A serine in an Asp-Ser-Val motif, at the start of a helix, is the most distinctive residue of the target, acyl carrier protein from Streptococcus. In this family it carries the phosphopantetheine arm that holds growing fatty acids.

Target sequence: MTRQAIFEKVVAIAAEYLEEGVVLTEESSVQDGFADSVQLMEFIISLEDAFGIEISDDAVDQFSNLGSVVDYIEANIS

Starting antibody Fv: VH: QVQLVQSGSELKKPGASVKVSCKASEYTSKYSRMNWVKQAPGQGFEWMGWISTNTGKPTYAQGFTGRFVFSLDTSVSTAYLQISSLKAEDTATYYCANSKGFLPVYWGQGTTVTVSS VL: DVVMTQTPPSLPVNPGEPASISCRSSQSLELFPSWTFLHWYLQKPGQSPQLLIYKVSKRASGVPDRFSGSGSGTDFTLKISWVEAEDVGVYFCSQSLYISTTFGGGTKLEIK

Computed backbone of the complex, before any changes:
């Protein structure tokens, strides 16, 4: 799966939690996109399901932007 | 490690305004939420809301949507709390706190605002 | 808002003795599959709050291992295996699960 394909899928999932019309990039902040911890964890669980991976609590703590999320997924799929 | 340094304590009269500053050693995308927290004398902490250090968009807790304004000057890594039309009930120590995600981790030393007639 | 209730409000302890502080939330702080958003702070006299324990049991950087946290759901405990003079201050629990962060009323730990 290409990095671009991973990014597009991540964006599609993240868009469920964000204001309509927001343009997401790899620089988009994970921390600013979610209203609370409930919404962030629902996003993380959706990523786990979509990519068939586990995302540890420590990994979530290291995410800063969507690029870092995509990097993690790319490193952990397969 | 983020260090937060707040402006000095203020003595004000009712009806005046105050602007508290909170200078961060750095802003990062990992610590993108700057919270403001009120501690009235002899009371616990009351979360006032936060401002995104990435976007400048504030979120105010219920009860803090009127006379309270959060702002940033990113060129000097400084957040501000402005309180207008000061009332006696605004007498408190105000803390800035930088969050990792939603968890306030690094706190400023506090700024005591005293409102007295 | 989630109400956080701490007991006791005051805790006099002799140096070298253990201490235990209870925090109860009005709602579960657990999020599926078991992430729990309960934290502990210490405010030493004349100082700002410092994070001690996050996510129930994880010690913040530089916090001695004599501090430990436990609990689940709505009931949580902070323990100090042996109290030292530097531990005096007010201990607060807090929750960061919902948008409105809330804090317990505090427990003042004092040396007898």
């Amino acid at each position: 799966m290409t990095r671009q394909a991973i990014f597009e899928k991540v964006v599609a999932i993240a868009a469920e939690y964000l204001e309509e019309g927001v343009v997401l990039t790899e620089e988009s902040s994970v921390q600013d996109g979610f209203a609370d911890s409930v919404q962030l964890m629902e996003f993380i669980i959706s990523l786990e399901d979509a990519f068939g991976i586990e995302i540890s609590d420590d990994a979530v703590d290291q995410f800063s932007n969507l690029g870092s999320v995509v990097d993690y997924i790319e490193a952990n799929i397969s | 490690q983020v260090q937060l340094v707040q402006s000095g304590s203020e003595l004000k009269k009712p009806g005046a305004s105050v602007k508290v500053s909170c200078k961060a050693s750095e802003y990062t995308s990992k610590y993108s939420r700057m919270n403001w927290v009120k501690q009235a004398p002899g009371q616990g902490f009351e979360w006032m809301g936060w401002i995104s250090t990435n976007t400048g968009k504030p979120t105010y807790a219920q009860g803090f949507t009127g006379r309270f304004v959060f702002s940033l000057d990113t060129s000097v890594s400084t957040a501000y709390l402005q309180i207008s039309s000061l009332k006696a009930e605004d007498t408190a120590t105000y803390y800035c706190a930088n969050s990792k995600g939603f968890l306030p981790v690094y706190w400023g030393q506090g700024t005591t605002v005293t409102v007295s007639s | 808002d989630v109400v956080m209730t701490q007991t006791p409000p005051s805790l006099p302890v002799n140096p070298g003795e253990p201490a235990s502080i209870s925090c109860r939330s009005s709602q579960s702080l657990e999020l599926f599959p078991s992430w729990t958003f309960l934290h502990w702070y210490l405010q030493k006299p004349g100082q700002s709050p410092q994070l001690l324990i996050y996510k129930v049991s994880k010690r913040a950087s530089g916090v001695p291992d004599r501090f430990s946290g436990s609990g689940s759901g709505t009931d949580f405990t902070l323990k100090i295996s042996w109290v030292e003079a530097e531990d005096v201050g007010v201990y607060f629990c807090s929750q960061s699960l919902y948008i409105s962060t809330t804090f317990g009323g505090g427990t003042k730990l004092e040396i007898k």

All structures and binding effects described here were computed, and experiments would be needed to confirm them. The prefixes H: and L: mark the binder's heavy and light chains, each numbered sequentially, and unprefixed residues belong to the target. Each step was made on, and compared with, the best design so far, called the parent sequence.

Step 1 combined H:p.Ser32Arg in CDR-H1 with L:p.Leu97Pro in CDR-L3. The starting design had no reliable placement on the target, so neither old residue had assignable contacts. With this pair, predicted binding got worse, and both swaps were dropped. The variant could not be placed reliably either, leaving no structural explanation.

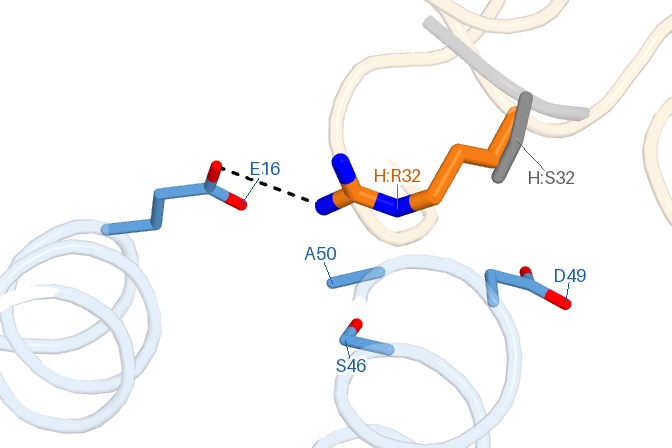
H:p.Ser32Arg near Glu16, Ser46, Asp49 and Ala50, with the old binder overlaid on the new pose; in close-ups the old side chain is gray, the new one orange and target residues blue. Only one of the repeated predictions is pictured each time, with dashes for its possible hydrogen bonds; the description keeps to bonds found in a majority of the models.

Step 2 introduced L:p.Pro33Lys in CDR-L1, where the proline's partners were likewise unknown. What this swap did was boost predicted binding, and it entered the parent sequence. A defined complex emerged, with L:Lys33 forming a salt bridge to the helical Glu48. A long, positively charged side chain plausibly gave the loop an anchor on this acidic protein.

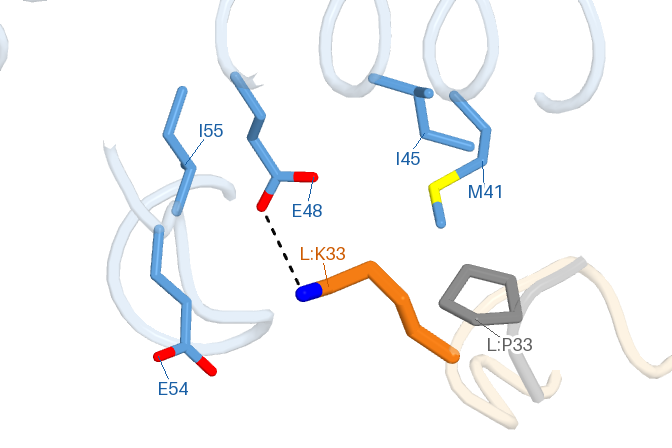
L:p.Pro33Lys with Met41, Ile45, Glu48, Glu54 and Ile55.

Step 3 made H:p.Gly101Trp in CDR-H3, where the glycine had only grazed Gln31. The swap was expected to strengthen binding and was kept. The tryptophan lay against Val30, Gln31, Phe34, Leu40 and Val60 and hydrogen-bonded to the Val60 backbone, while its own backbone bonded to Gln31. L:Leu31 also reached Ser37. The indole probably filled a largely hydrophobic hollow that glycine had left empty, with its ring NH supplying a polar tether.

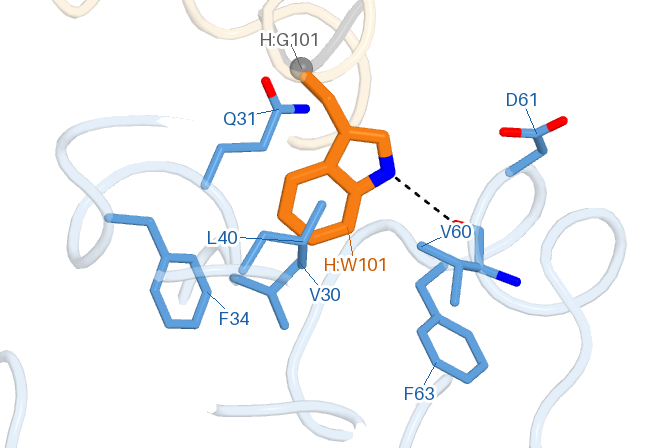
H:p.Gly101Trp with Val30, Gln31, Phe34, Leu40, Val60, Asp61 and Phe63.

Step 4 paired H:p.Asn54His in CDR-H2 with L:p.Trp35His in CDR-L1. The asparagine had hydrogen-bonded to Asp32, and the tryptophan had covered Met41, Ser56, Asp57 and Val60. When it came to these swaps, modelled binding declined, and neither was retained. H:His54 rested on Ser29 without the Asp32 bond, although neighbors moved against Asp32. L:His35 kept Met41 and bonded to Asp57 but gave up Ser56 and Val60. The lost bond, the smaller ring or both could have been responsible.

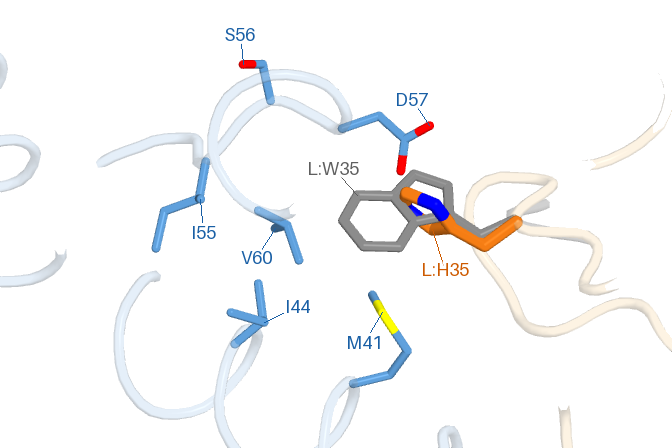
L:p.Trp35His with Met41, Ile44, Ile55, Ser56, Asp57 and Val60.

Step 5 made H:p.Tyr31Gln and H:p.Ser32Asp in CDR-H1. The tyrosine had brushed Gln31, and the serine had lightly touched Ser29, Gln31 and Asp32. Their effect was to leave predicted binding about as it was, so the parent sequence stood. H:Gln31 had no lasting partner. H:Asp32 met Gln31 and Asp32 and bonded to the latter's backbone, but brought two negative charges together. That repulsion, with contacts lost at H:Lys30 and H:Lys100, may have cancelled the closer fit.

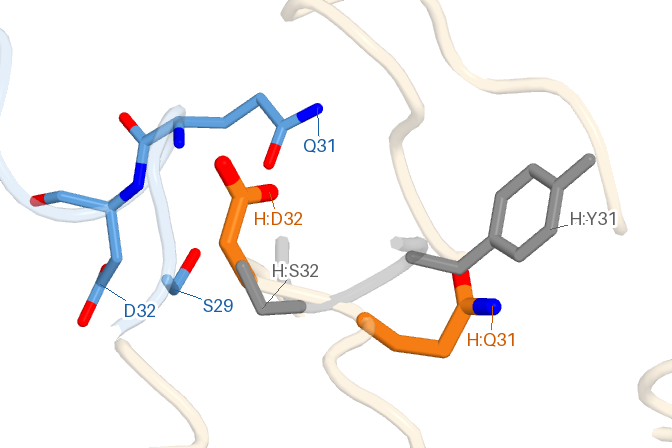
H:p.Ser32Asp and H:p.Tyr31Gln with Ser29, Gln31 and Asp32.

Step 6 tested H:p.Ser29Arg in CDR-H1. The serine had touched Ser64 and bonded through its backbone to the target's Ser29 and Gln31. Binding was estimated to be essentially unchanged, and the swap was not adopted. The arginine kept the backbone bond to Ser29 and reached the Glu27 backbone, but lost Gln31 and Ser64, apparently an even exchange.

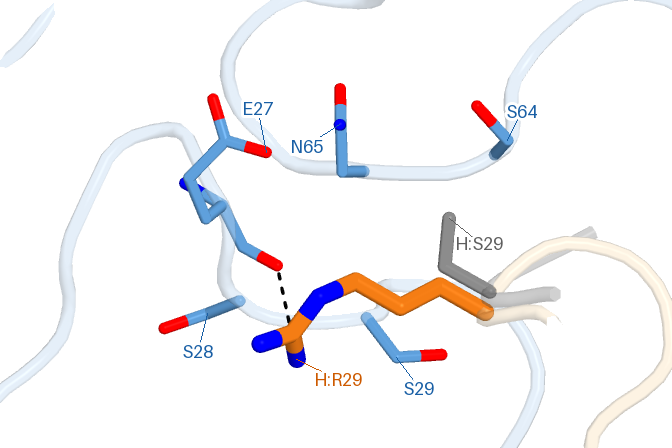
H:p.Ser29Arg with Glu27, Ser28, Ser29, Ser64 and Asn65.

Step 7 made L:p.Lys33Ser, replacing the lysine paired with Glu48. Here predicted binding got worse, and the lysine stayed. The serine held no persistent contact, and nearby L:Trp35 shifted from Ser56 and Val60 toward Ile45 and Asp57. Since both proline and serine fared worse than lysine, the advantage probably came from charge and reach rather than simply from removing proline.

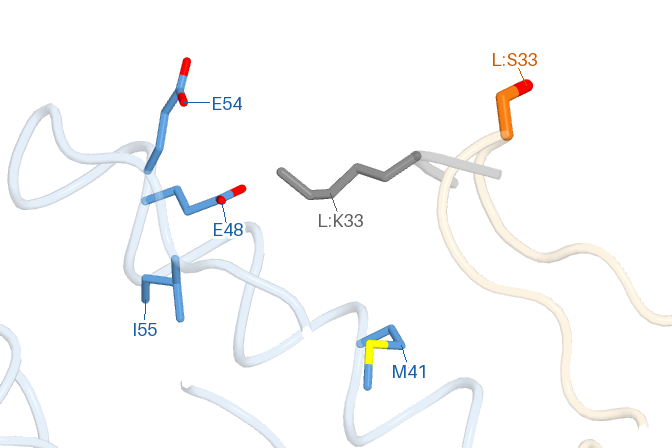
L:p.Lys33Ser with Met41, Glu48, Glu54 and Ile55.

Step 8 combined H:p.Tyr31Phe with L:p.Ile99Leu in CDR-L3. The tyrosine had skimmed Gln31, and the isoleucine had skimmed Ala35 and Asp36. These swaps left computed binding about where it was and were set aside. The phenylalanine found no stable partner, and the leucine made the same faint contacts as isoleucine. Both positions seemed too peripheral for conservative changes to matter.

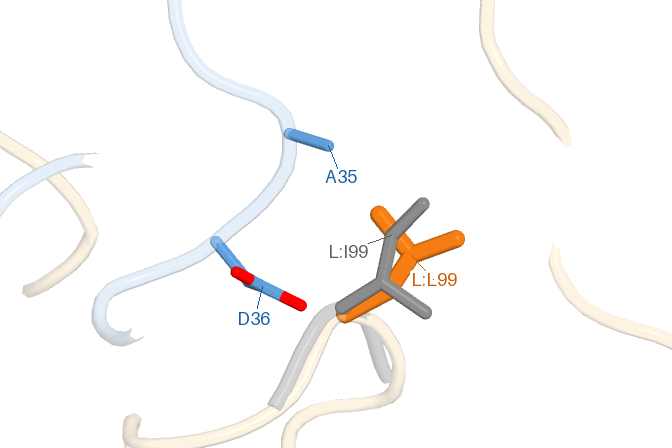
L:p.Ile99Leu with Ala35 and Asp36.

Step 9 joined H:p.Phe102Ser in CDR-H3 to L:p.Leu31Thr in CDR-L1. The phenylalanine had lain along Phe34, Ala35, Asp36, Ser37 and Leu40, and the leucine against Ser37, Val38 and Met41. The pair was predicted to weaken binding and was rejected. H:Ser102 offered just a hydrogen bond to Ser37, and L:Thr31 retained only Met41. Small polar groups probably could not replace the lost nonpolar coverage around the start of the helix, although the two effects were not separated.

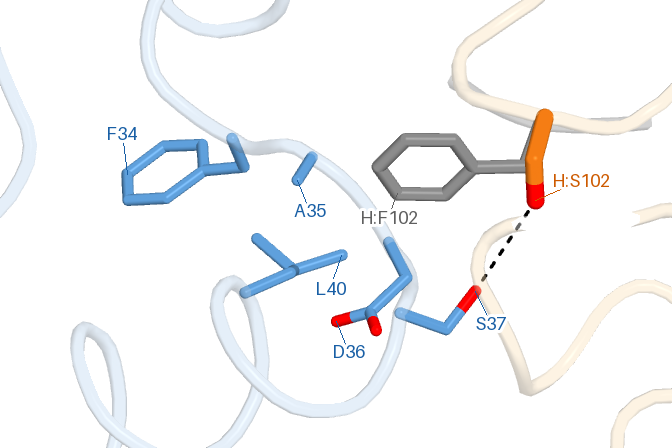
H:p.Phe102Ser with Phe34, Ala35, Asp36, Ser37 and Leu40.

Step 10 made L:p.Leu31Ala and, in CDR-L3, L:p.Ser96Asn. The leucine had contacted Ser37, Val38 and Met41, and the serine's backbone had bonded to Ser37. For this pair, modelled binding stayed roughly level, and the parent sequence remained. The alanine merely brushed Met41, while the asparagine preserved the backbone bond. Tolerance of so small a residue at L:31 suggested, without proving it, that losing H:Phe102 had been the costlier part of step 9.

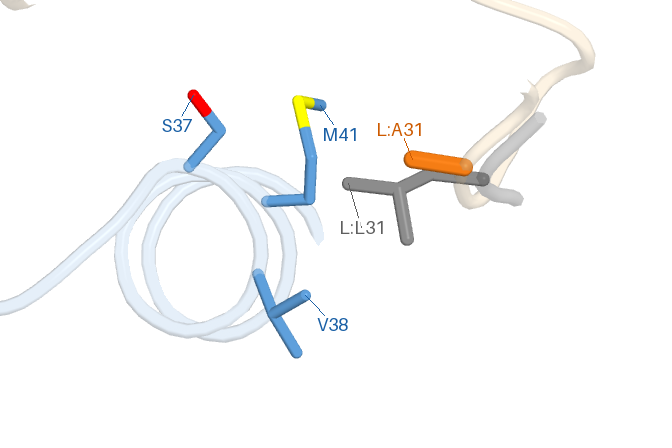
L:p.Leu31Ala with Ser37, Val38 and Met41.

Step 11 combined H:p.Ser32Pro with L:p.Ser96Asp. The heavy-chain serine had sat loosely by Ser29, Gln31 and Asp32, and the light-chain serine had made the backbone bond to Ser37. What these swaps did was raise predicted binding greatly, and both were carried forward. The proline settled against Gln31 and Asp32, and the aspartate kept the Ser37 bond. H:Trp50 gained Asp32 and L:Ile99 closed on Ala35 and Asp36, while H:Lys100 left Asp61. Proline may have stiffened CDR-H1 in a fitting shape, but these modest changes did not fully explain the gain, and neither swap could be credited alone.

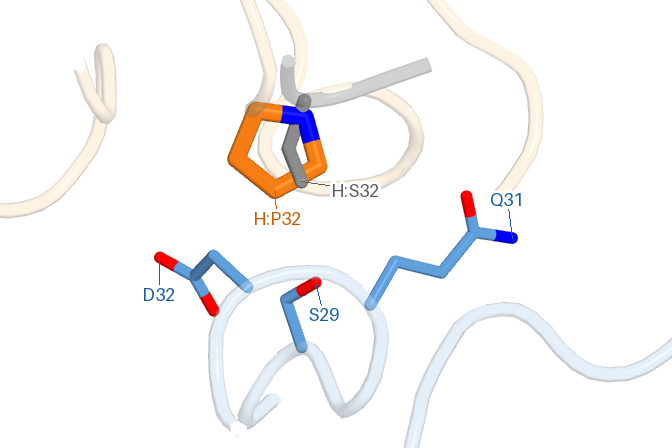
H:p.Ser32Pro with Ser29, Gln31 and Asp32.

Step 12 tested H:p.Lys30Arg in CDR-H1 with L:p.Tyr98Leu in CDR-L3. The lysine had rested on Ser64 and the tyrosine on Val38. The expectation was of little change in binding, and neither was kept. The arginine retained Ser64 and added hydrogen bonds with Gln31 and Gln62, whereas the leucine only grazed Asp36 and Val38. The new bonds may have been offset by looser packing, or been worth little in competition with water.

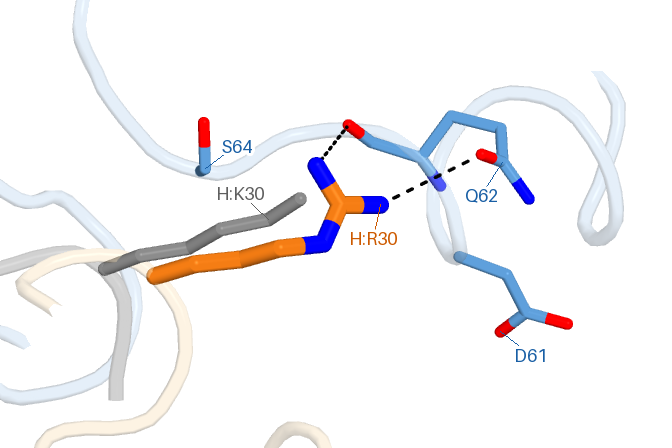
H:p.Lys30Arg with Asp61, Gln62 and Ser64.

Step 13 made L:p.Asp96Pro, at the residue whose backbone bonded to Ser37. With this swap, predicted binding got much worse, and the aspartate stayed. The proline scarcely reached Ser37, and contacts slipped at H:Ser29, H:Trp50 and L:Leu31. Serine, asparagine and aspartate had all supported the backbone bond. Proline lacks an amide hydrogen and restricts backbone geometry, either of which could have disrupted it.

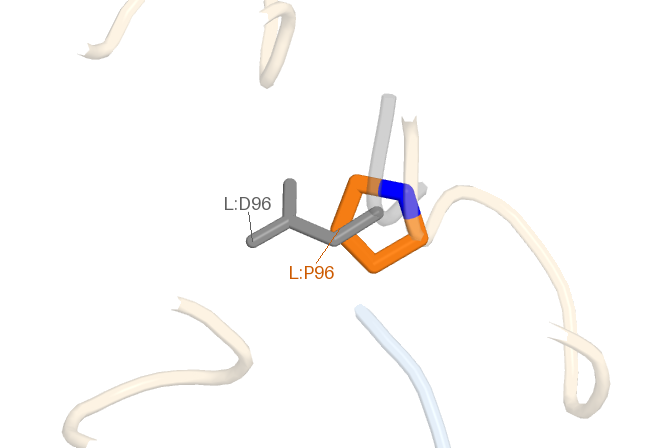
L:p.Asp96Pro, with no target residue close enough to be drawn.

Step 14 paired H:p.Trp101Asp with L:p.Leu97Tyr. The tryptophan had occupied the hollow lined by Val30, Phe34, Leu40 and Val60, and the leucine had shared a backbone-to-backbone bond with Ser37. Together they sharply reduced computed binding and were discarded. The Fv could no longer be placed with any certainty. A short acid would poorly suit a hydrophobic hollow on an acidic target, consistent with step 3, but the tyrosine may also have contributed.

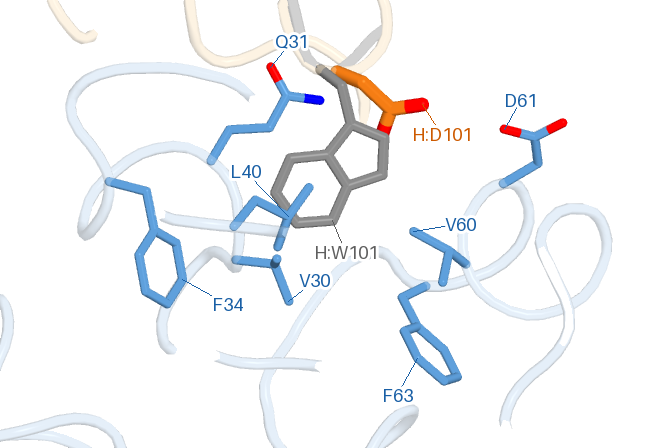
H:p.Trp101Asp with Val30, Gln31, Phe34, Leu40, Val60, Asp61 and Phe63.

Step 15 introduced H:p.Phe102Tyr, adding a hydroxyl to the ring that lay against Phe34, Asp36, Ser37 and Leu40. The swap was predicted to weaken binding severely and was not kept. The tyrosine bonded to Asp61 in place of those contacts, and neighboring H:Trp101 lost its bond to the Val60 backbone. The hydroxyl probably drew the ring out of its seat. As with serine in step 9, a new hydrogen bond did not appear to repay the lost packing.

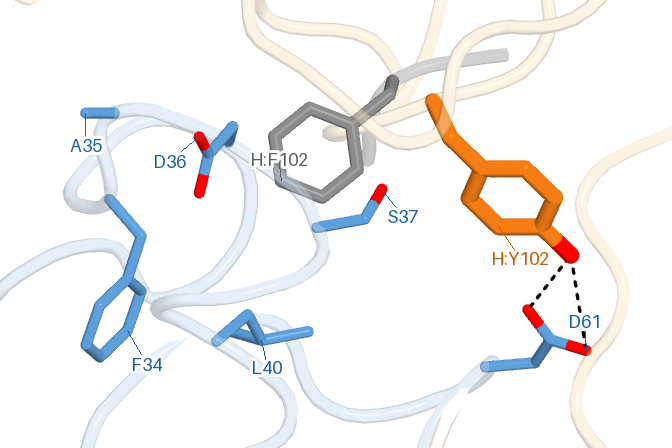
H:p.Phe102Tyr with Phe34, Ala35, Asp36, Ser37, Leu40 and Asp61.

Step 16 made H:p.Pro32His, where the proline had rested against Gln31 and Asp32. In this case modelled binding fell, and the proline was retained. The histidine kept both partners and added a hydrogen bond to Ser29, but H:Ser29 lost its backbone bond, H:Lys30 left Ser64 and L:Ile99 left Ala35. This fitted the idea that loop shape mattered more here than additional side-chain contacts.

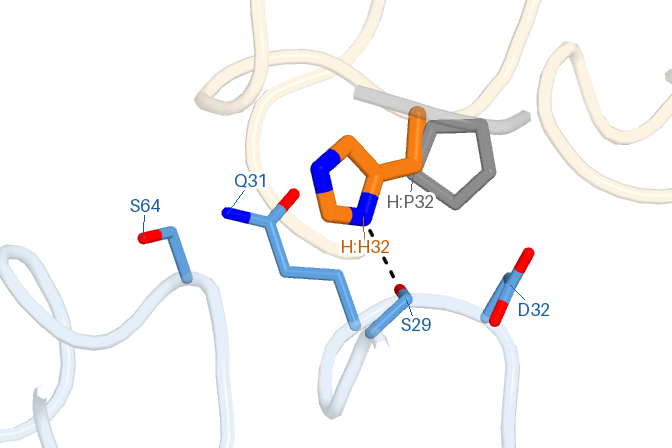
H:p.Pro32His with Ser29, Gln31, Asp32 and Ser64.

Step 17 combined L:p.Tyr98Arg and L:p.Ser100Pro in CDR-L3. The tyrosine had leaned on Val38, and the serine had no consistent partner. Their effect was to improve predicted binding, and both joined the parent sequence. The arginine only brushed Val38, and the proline made no lasting contact. Elsewhere, L:Lys33 gained a salt bridge to Glu54 and H:Phe102 met Ala35, while H:Trp50, L:Leu31 and L:Ile99 shed contacts. The benefit was presumably indirect, perhaps from a stiffer loop or added positive charge, and could not be assigned to either swap.

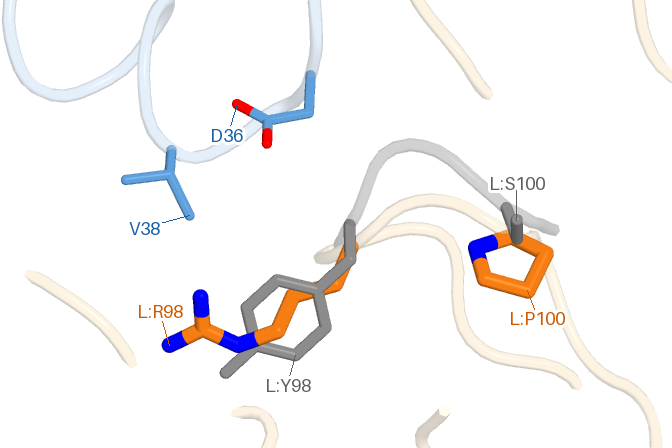
L:p.Tyr98Arg and L:p.Ser100Pro with Asp36 and Val38.

Step 18 tested L:p.Phe32Ser in CDR-L1, where the ring had spanned Met41, Glu42 and Ile45. Binding was expected to stay about the same, and the parent sequence was left unchanged. The serine kept only Met41, L:Lys33 lost Ile45 and its Glu54 bridge, and L:Phe37 left Met41. The contacts did not explain the neutral result, although it suggested that these interactions were dispensable.

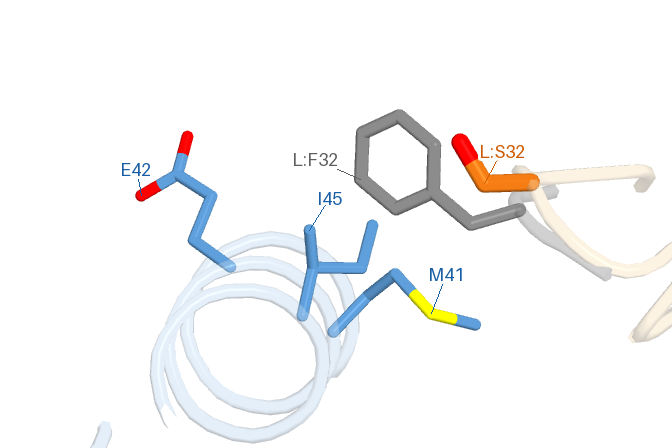
L:p.Phe32Ser with Met41, Glu42 and Ile45.

The best design overall came from step 17 and carried H:p.Ser32Pro, H:p.Gly101Trp, L:p.Pro33Lys, L:p.Ser96Asp, L:p.Tyr98Arg and L:p.Ser100Pro. It was predicted to bind far better than the starting design, with a confidently modelled interface.

Final sequence: VH: QVQLVQSGSELKKPGASVKVSCKASEYTSKYPRMNWVKQAPGQGFEWMGWISTNTGKPTYAQGFTGRFVFSLDTSVSTAYLQISSLKAEDTATYYCANSKWFLPVYWGQGTTVTVSS VL: DVVMTQTPPSLPVNPGEPASISCRSSQSLELFKSWTFLHWYLQKPGQSPQLLIYKVSKRASGVPDRFSGSGSGTDFTLKISWVEAEDVGVYFCSQDLRIPTTFGGGTKLEIK

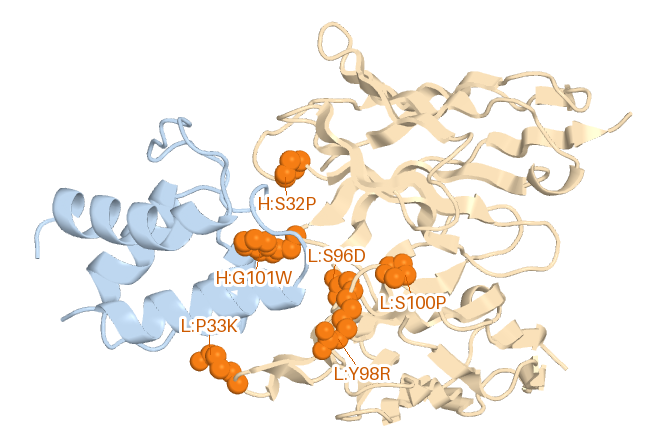
The whole final complex, with the target pale blue, the binder pale orange and side chains that differ from the start as orange spheres.

Taken together, the predictions favored an aromatic core in CDR-H3: tryptophan at H:101 for the hollow formed by Val30, Phe34, Leu40 and Val60, and phenylalanine at H:102 for the stretch from Phe34 to Ser37. Around it they favored a long cation at L:33 facing Glu48, proline at H:32 beside Gln31 and Asp32, and backbones at L:96 and L:97 able to bond with Ser37. L:Arg98 and L:Pro100 were supported only as a pair, as was keeping L:Trp35 over Met41 and Val60 with H:Asn54 at Asp32. Salt bridges from L:Lys55 to Asp61 and from L:Lys58 to Asp57 and Asp58 completed the modelled interface but were never tested.

The predictions disfavored small or polar replacements in the aromatic core, even one added hydroxyl at H:102, along with proline at L:96 and a short neutral residue at L:33. Positions H:29 to H:31, L:31, L:32 and L:99 tolerated some change. Across these designs, extra hydrogen bonds brought no predicted benefit when they came at the expense of nonpolar packing.